# Tuning a nanobody against a Gigaspora homeodomain-like protein

This site on a homeodomain-like protein from Gigaspora posed a problem of mixed chemistry. Its helices and loops offered hydrophobic side chains beside acidic and amide groups, so a binder had to cover greasy surface without stranding polar atoms away from water. The binder was a nanobody (VHH).

Target sequence: MSTNSQNVKGPWSSDEDSLLLNSLEEILQSAQQNKKSPQISWTAVARKVQTRSSKQCRERYINHLDCTIKKGPLTEEEQNLIRRLLRKTTSYASIASKLPGRTPLQVKNFIYREKSKESERIKSQMSISNIVNSINR

Starting nanobody: EVQLQESGGGLVQAGGSLRLSCAASGRTFSIPAMGWFRQAPGKEREFVAEIKIILGEEYYADSVKGRFTISRDNAKNTVYLQMNSLKPEDTAVYYCAANALLRSNGKYWGQGTQVTVSS

In silico complex, binder last:
Amino acid sequence: MSTNSQNVKGPWSSDEDSLLLNSLEEILQSAQQNKKSPQISWTAVARKVQTRSSKQCRERYINHLDCTIKKGPLTEEEQNLIRRLLRKTTSYASIASKLPGRTPLQVKNFIYREKSKESERIKSQMSISNIVNSINR
Amino acid sequence: EVQLQESGGGLVQAGGSLRLSCAASGRTFSIPAMGWFRQAPGKEREFVAEIKIILGEEYYADSVKGRFTISRDNAKNTVYLQMNSLKPEDTAVYYCAANALLRSNGKYWGQGTQVTVSS
């Protein structure tokens, strides 16, 4: 029996984004008024958004709403750093933590594109080999 | 809607220390990150350090790691840059920067404070 625990899927609406950002502002304002460092409870944020889980709220902020995110493609230096870090870890979050202004999603998308390009090169080489073999009979 | 005022710059001998301050006013509770950039004569403005308020992370340029420390006093809406073991190559105008507001990609900039490190 399915439960009513599933959250809304698909693109975030502007209303959902506003609820998320308003919740963060309330937390920051309360911390400032109490002279304390802000502590973000993503469970509390999700209760305000109501349609998304705490994990979805955190991921939405980290990958899309955080205005400190660099726009545009990864530089060659950033790409090379990702390739080096992949020798030590497969954690997108750990890699992104070494790339100021870049998100785990940006790192994941780059790695996926690299794997896809390598797969296409392998398929092309195999296709050429099959043609050569058929010509040789 | 955010104003930034730097202070603490000056002349210091190599090996010395300075502490820069950046006081923010206006809608400061919705600023997700604040930091420092610097510009030496004839060079491009470069990143120095940043503190991300929502995520709780500190970032440093490689050239300053281990020597500079960024911190924030939430009660005063002030960000500090503690600069230790200063070198002549740290000579620059230091600019405070804040991301505009949670919903916006712009930056607010201070007017800058001069730091001069003599050998």

All structures and binding outcomes were computational estimates, and none was measured. Numbering runs sequentially along each chain, not by an antibody scheme, and residues belong to the nanobody unless marked as the target's. Each design was made from the template, the best sequence so far.

## Design 1: p.Phe29Ile, p.Ile53Ser, p.Ser104Leu

Phe29 in CDR1 rested against target Gln29, Ile53 in CDR2 met target Pro38, and Ser104 in CDR3 grazed target Cys67. Computed binding held about level, and the template stayed. Ile29 reached target Gln29 and Gln32, and Arg103 gained a hydrogen bond to target Ser18, while positions 53 and 104 loosened. Gains and losses may have cancelled.

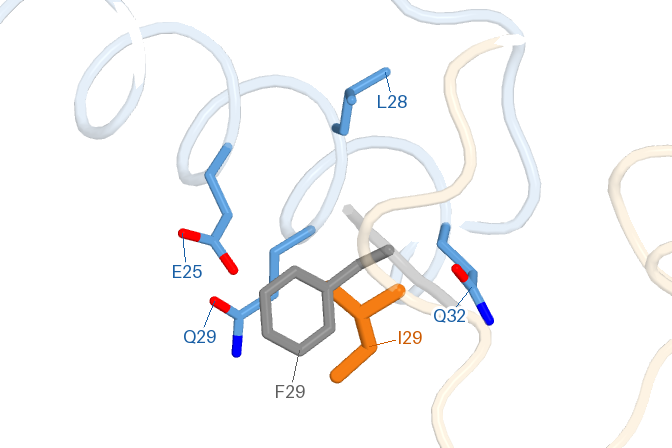
Mutation p.Phe29Ile, with the old side chain gray, the new one orange, and target Glu25, Leu28, Gln29 and Gln32 blue. In every panel, a dashed line is a polar contact in that particular model; some don't hold up in repeat predictions, and the text doesn't count them.

## Design 2: p.Phe29Arg, p.Ala33Gln, p.Lys52Trp

Phe29 lay on target Gln29, while Ala33 brushed target Thr68 and Lys52 hydrogen-bonded to it. Computed binding went down, and no reliable pose emerged. Losing the lysine's hydrogen bond may have contributed.

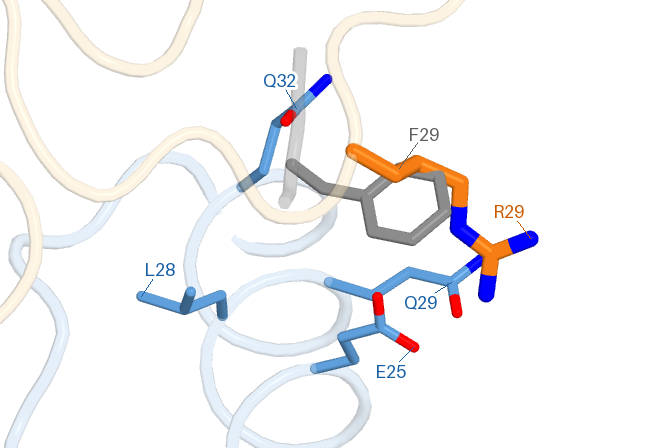
Mutation p.Phe29Arg, overlaid on the template's pose, near target Glu25, Gln29 and Gln32.

## Design 3: p.Glu50Arg, p.Lys52Glu, p.Ile54Tyr, p.Arg103Ser

Ile54 nestled among target Leu24, Leu28, Ile40 and Tyr61. Glu50 skimmed target Thr68, the partner of Lys52, and Arg103 grazed target Ser18. These mutations were predicted to impair binding. Placement became uncertain, perhaps because of the charge reversals or a bulky phenol in the hydrophobic cluster.

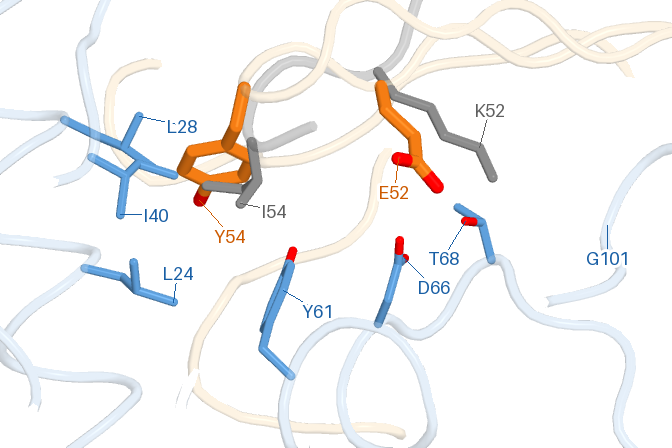
Mutations p.Ile54Tyr and p.Lys52Glu with target Leu24, Tyr61, Asp66 and Thr68.

## Design 4: p.Ile54Met, p.Leu101Glu, p.Leu102Asp

Ile54 occupied that cluster, Leu101 brushed target Cys67, and Leu102 leaned on target Leu21. Computed binding went down, with no dependable complex. Carboxylates are costly to bury and probably substituted poorly for the leucines.

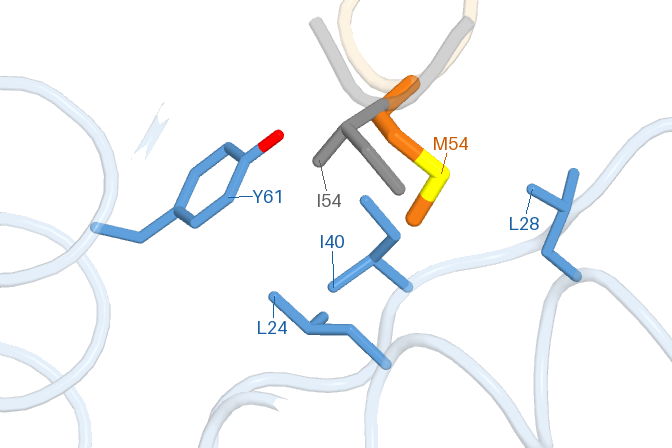
Mutation p.Ile54Met among target Leu24, Leu28, Ile40 and Tyr61.

## Design 5: p.Phe29His, p.Ser30Arg, p.Ile54Lys, p.Leu102Ile

Phe29, Ile54 and Leu102 met the target's Gln29, hydrophobic cluster and Leu21 respectively, while Ser30 skimmed target Glu25. The set was predicted to impair binding and left the pose unresolved. Lysine's charge among nonpolar side chains was a plausible cause.

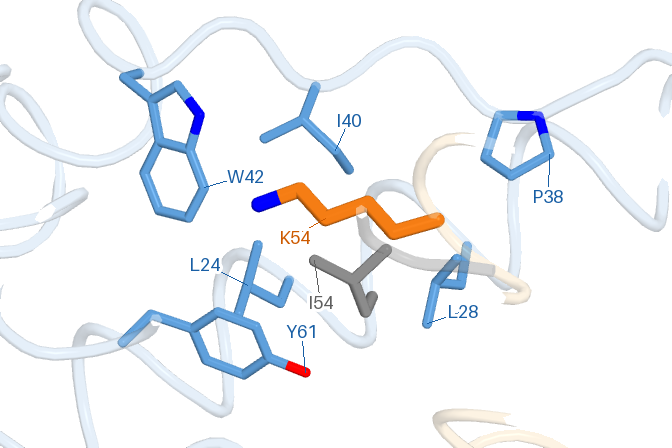
Mutation p.Ile54Lys, superimposed on the template's pose, with target Leu24, Leu28, Trp42 and Tyr61.

## Design 6: p.Phe29Gln, p.Ile53Thr, p.Asn99Ile, p.Ser104Gly

Phe29 touched target Gln29, and Ile53 target Pro38. Asn99 lay against target Cys67 and Thr68, with Ser104 just reaching the cysteine. Computed binding went down. Without a trustworthy pose, contacts could not explain why.

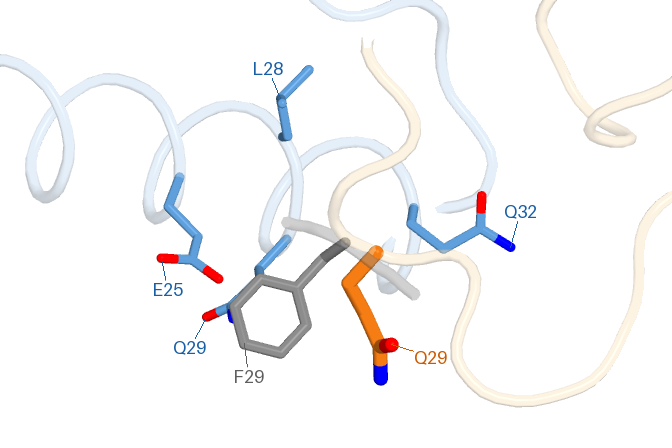
Mutation p.Phe29Gln beside target Glu25, Gln29 and Gln32.

## Design 7: p.Phe29Ile, p.Ser30Gly, p.Ile54Tyr, p.Tyr59Phe

Phe29 met target Gln29, Ser30 grazed target Glu25, Ile54 sat in the cluster, and Tyr59 rested on target Pro100. The combination was predicted to impair binding, and no clear arrangement emerged. Tyr54, shared with design 3, was a suspect.

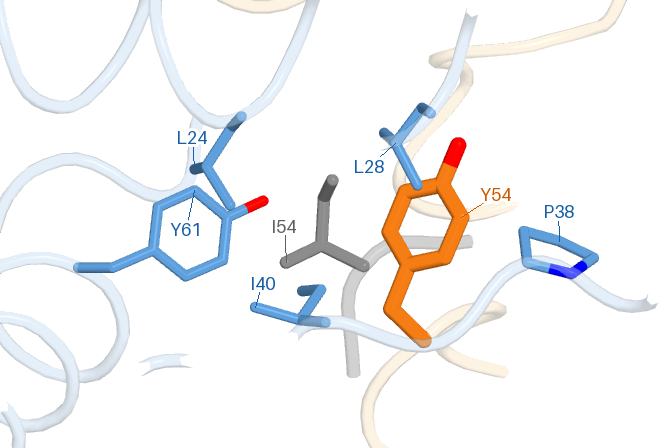
Mutation p.Ile54Tyr with target Leu24, Leu28, Ile40 and Tyr61.

## Design 8: p.Ser30His, p.Arg103Asn, p.Ser104Phe

The original residues only brushed target Glu25, Ser18 and Cys67, respectively. Computed binding went down and the pose became doubtful. Such light contacts offered no explanation.

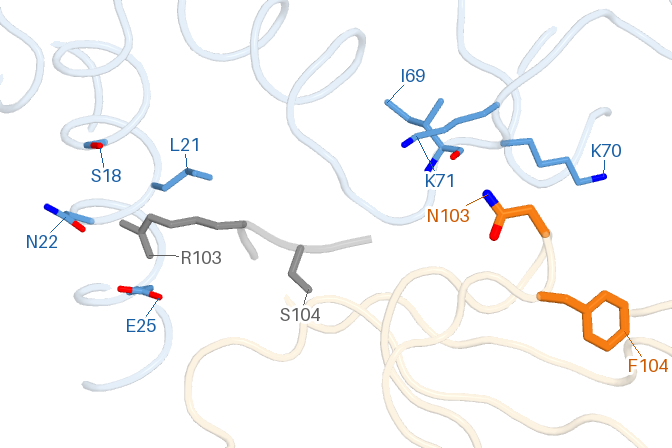
Mutations p.Arg103Asn and p.Ser104Phe, overlaid on the template's pose, with target Ser18, Leu21 and Lys70.

## Design 9: p.Phe29Ile, p.Ile54Phe, p.Tyr59Asp, p.Leu102Phe

The replaced side chains contacted the target's Gln29, hydrophobic cluster, Pro100 and Leu21, in that order. Their mutation was predicted to impair binding, leaving no credible pose. Phe54 kept the position nonpolar, so any harm there probably came from shape.

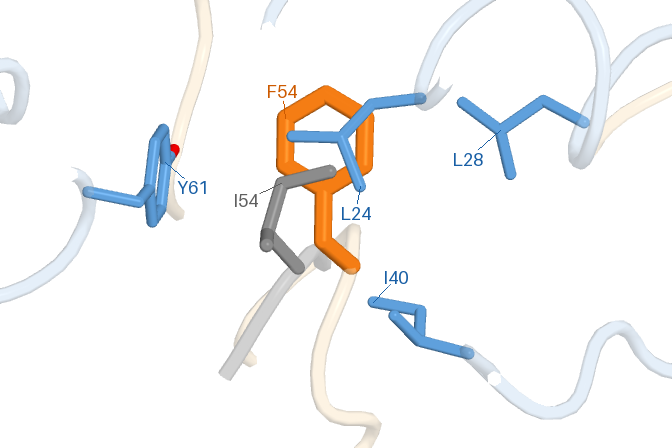
Mutation p.Ile54Phe among target Leu24, Leu28, Ile40 and Tyr61.

## Design 10: p.Leu55Trp, p.Tyr59Phe, p.Arg103Tyr, p.Ser104Val

Leu55 pressed against target Tyr61 and Ile62, and Tyr59 against target Pro100. Arg103 and Ser104 skimmed target Ser18 and Cys67. Computed binding went down, with placement unsettled. Tryptophan may have been too large for the leucine's space.

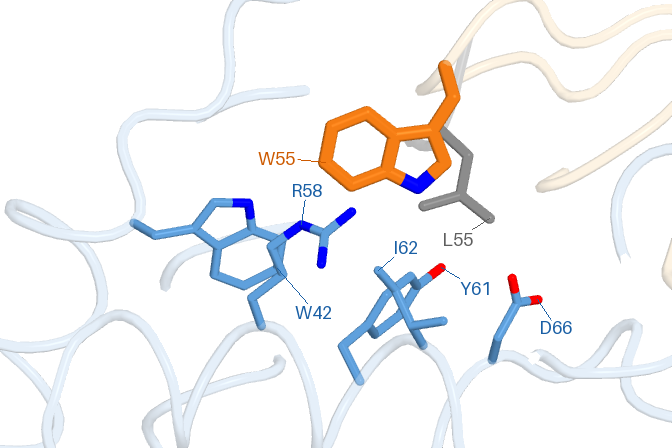
Mutation p.Leu55Trp near target Trp42, Tyr61 and Ile62.

## Design 11: p.Ala33Leu, p.Glu50Gln, p.Ile54Val, p.Leu55His

Ala33 and Glu50 grazed target Thr68, while Ile54 and Leu55 covered the cluster and target Ile62. These changes were predicted to impair binding, so the starting nanobody remained the template. No firm pose emerged; shorter valine and more polar histidine may have weakened hydrophobic packing.

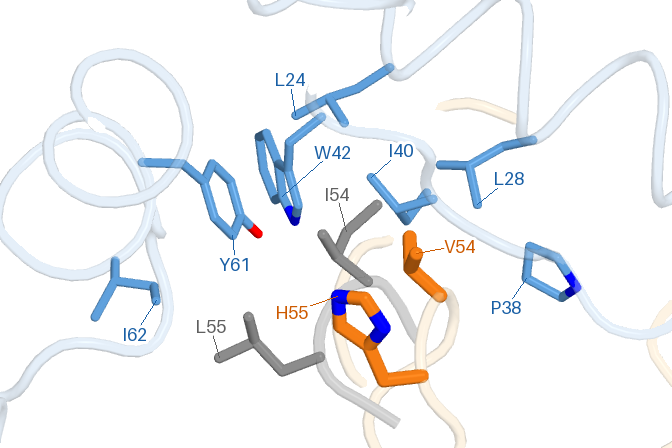
Mutations p.Ile54Val and p.Leu55His, placed on the template's pose, with target Leu28, Tyr61 and Ile62.

## Design 12: p.Pro32Ala, p.Ala100Val, p.Leu102Phe, p.Asn105Gly

Pro32 lay on target Cys67 and Leu102 on target Leu21, while Ala100 and Asn105 had no lasting contact. Computed binding went up sharply, and this design became the template.

Contacts explained little of the gain. Ala32 brushed target Tyr61 and Cys67, Val100 grazed that cysteine, Phe102 skimmed target Leu21 and Glu25, and Gly105 had no steady partner. Framework Asn74 newly met target Lys36. Removing a proline and adding a glycine may have let the loops settle differently, but no mutation was isolated.

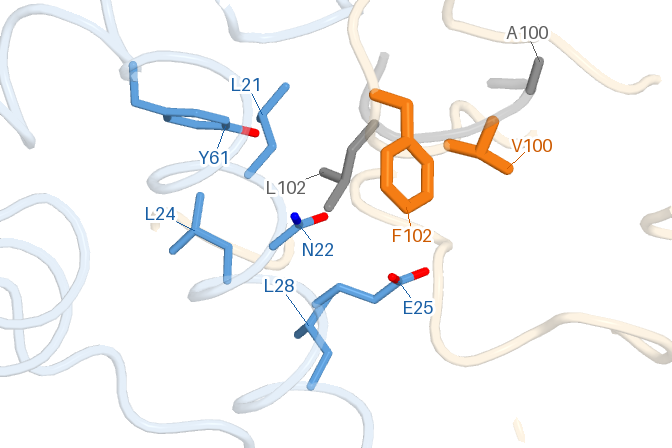
Mutations p.Leu102Phe and p.Ala100Val with target Leu21, Glu25 and Tyr61.

## Design 13: p.Ala33Trp, p.Glu50Gln, p.Leu101Gln, p.Phe102Thr

Leu101 now rested on target Leu24 and Glu25. Phe102 lightly touched target Leu21 and Glu25, as Ala33 and Glu50 did target Thr68. Computed binding went down steeply, without a reliable pose. A more polar CDR3 or crowding by Trp33 could have been responsible.

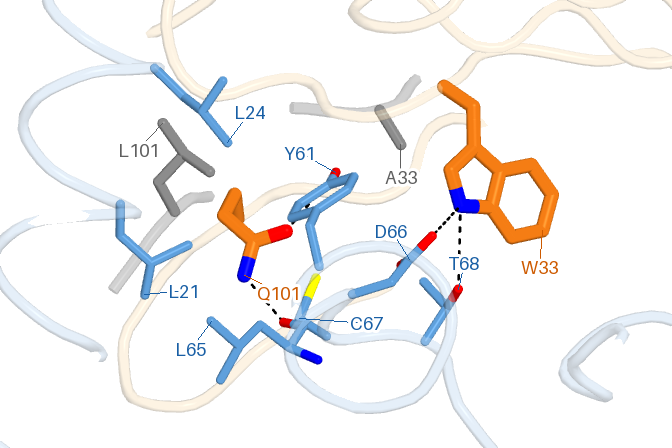
Mutations p.Leu101Gln and p.Ala33Trp with target Leu21, Leu24, Cys67 and Thr68.

## Design 14: p.Phe29Tyr, p.Ala32Met, p.Arg103Met

Phe29 lay along target Glu25 and Gln29, Ala32 brushed target Tyr61 and Cys67, and Arg103 met target Ser14. The mutations were predicted to impair binding severely.

Tyr29 added target Leu28 and Gln32, with a backbone hydrogen bond to the latter, and Met32 pressed on target Leu28 and Cys67. However, Ile54 lost target Leu24, Leu55 lost target Tyr61, and Asn74 lost target Lys36. A bulkier CDR1 may have displaced CDR2.

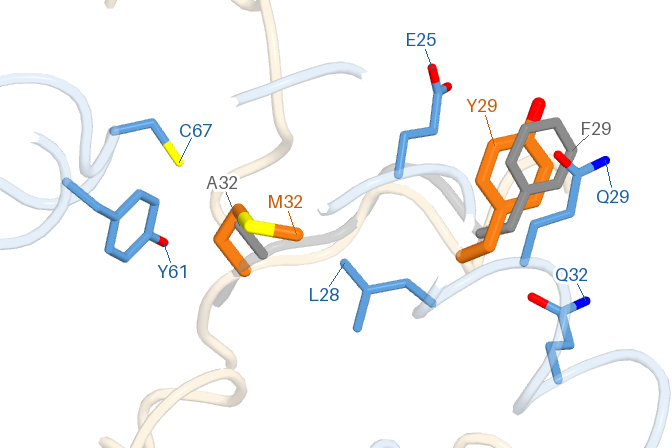
Mutations p.Phe29Tyr and p.Ala32Met beside target Leu28, Gln32 and Cys67.

## Design 15: p.Phe29Tyr, p.Asn99His, p.Leu101Tyr, p.Phe102Ser

Phe29, Leu101 and, more loosely, Phe102 lined the helix around target Glu25, while Asn99 met target Cys67 and Thr68. Computed binding went far down.

Tyr29 made a backbone hydrogen bond to target Gln32, and Tyr101 shifted to target Leu21 and Tyr61, hydrogen-bonding to the latter. His99 kept only target Thr68, Ser102 disengaged, and framework Asn74 and Asn77 lost target Lys36 and Gln32. The losses apparently outweighed the new bonds.

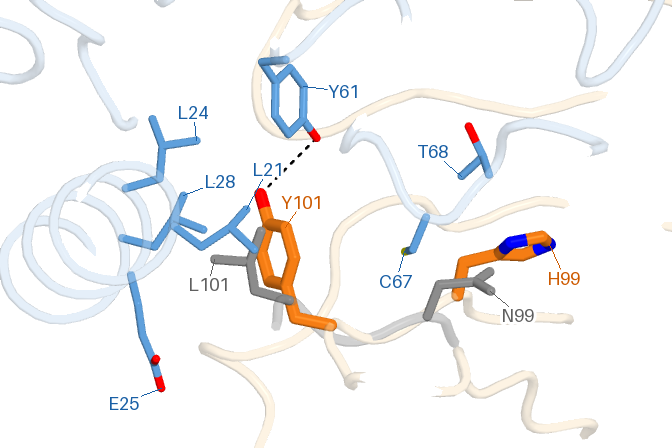
Mutations p.Leu101Tyr and p.Asn99His with target Leu21, Tyr61 and Thr68.

## Design 16: p.Gly56Asn, p.Asn99Gly, p.Ser104Pro

Asn99 rested on target Cys67 and Thr68, whereas Gly56 and Ser104 had no steady partners. This set was predicted to improve binding and was carried into the template.

Asn56 made no lasting contact, and Gly99 and Pro104 only grazed target Cys67. Yet Gly105 formed a backbone-to-backbone hydrogen bond with that cysteine, and Phe102 settled onto target Leu21 and Asn22. Flexible glycine and rigid proline may together have reshaped CDR3.

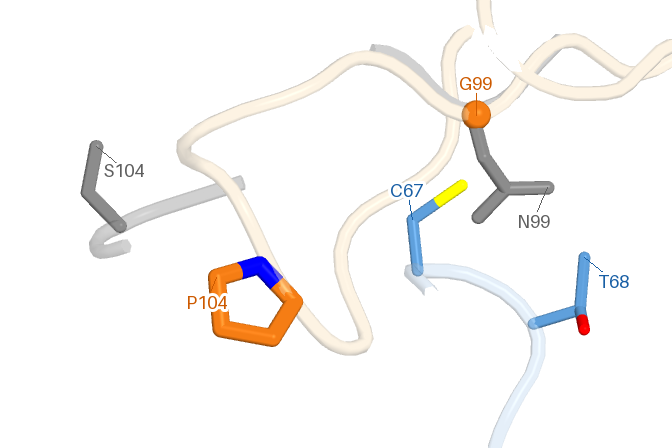
Mutations p.Asn99Gly and p.Ser104Pro beside target Cys67 and Thr68.

## Design 17: p.Ser30Asn, p.Ile31Val, p.Ile54Phe, p.Arg103Leu

Ser30 hydrogen-bonded to target Glu25, and Ile54 filled the cluster, now including target Trp42. Ile31 and Arg103 brushed target Leu28 and Cys67. Computed binding went down.

Val31 and Leu103 kept those light contacts, and Thr28 gained a backbone hydrogen bond to target Gln32. Asn30 touched target Glu25 without hydrogen-bonding, and Phe54 missed target Trp42; either loss could have mattered.

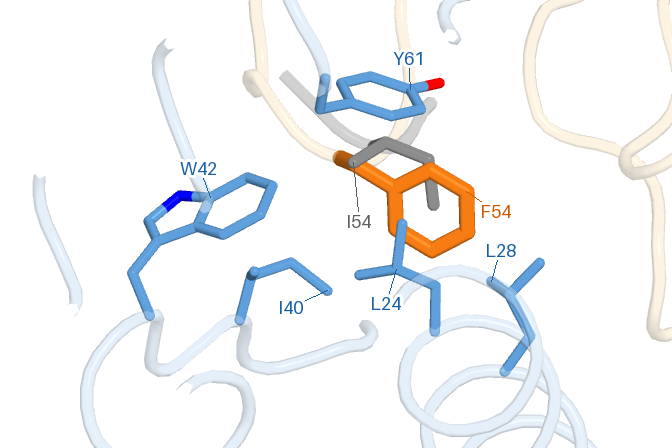
Mutation p.Ile54Phe with target Leu24, Leu28, Ile40, Trp42 and Tyr61.

## The final nanobody and what the target wants

Design 16 was the best, with computed binding far above the start and a moderately confident predicted interface. It carried p.Pro32Ala, p.Gly56Asn, p.Asn99Gly, p.Ala100Val, p.Leu102Phe, p.Ser104Pro and p.Asn105Gly.

Final sequence: EVQLQESGGGLVQAGGSLRLSCAASGRTFSIAAMGWFRQAPGKEREFVAEIKIILNEEYYADSVKGRFTISRDNAKNTVYLQMNSLKPEDTAVYYCAAGVLFRPGGKYWGQGTQVTVSS

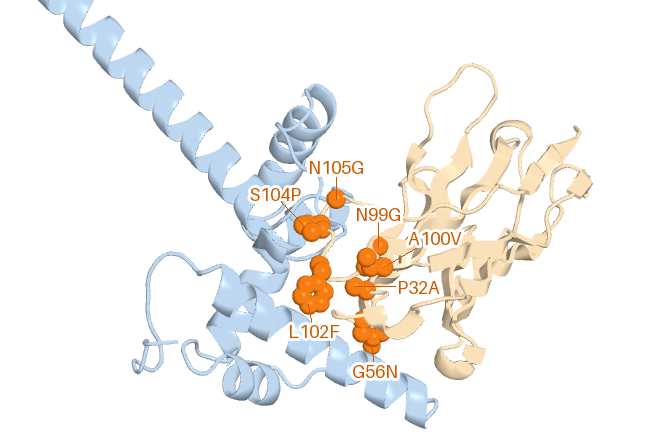
The final complex, with the target pale blue, the nanobody pale orange, and side chains differing from the start as orange spheres.

The predictions favored an aliphatic centre in CDR2: Ile54 among target Leu24, Leu28, Ile40, Trp42 and Tyr61, with Leu55 against target Tyr61 and Ile62. Every design replacing either fared worse, although always alongside other mutations. In CDR3 they favored hydrophobic Leu101 and Phe102 along the helix bearing target Leu21 and Leu24, and a loop that brought the Gly105 backbone to target Cys67.

Around this centre, Phe29 covered target Glu25 and Gln29, while polar groups found partners: Ser30 with target Glu25, Thr28 and Asn77 with target Gln32, Asn74 with target Ser37, and Lys52 in a salt bridge with target Asp66.

The predictions argued against charge or aromatic bulk at position 54, polar replacements at 101 and 102, and extra contacts bought at the expense of CDR2 packing. Both predicted gains came from sets that moved glycine or proline into or out of the loops while keeping the hydrophobic centre intact.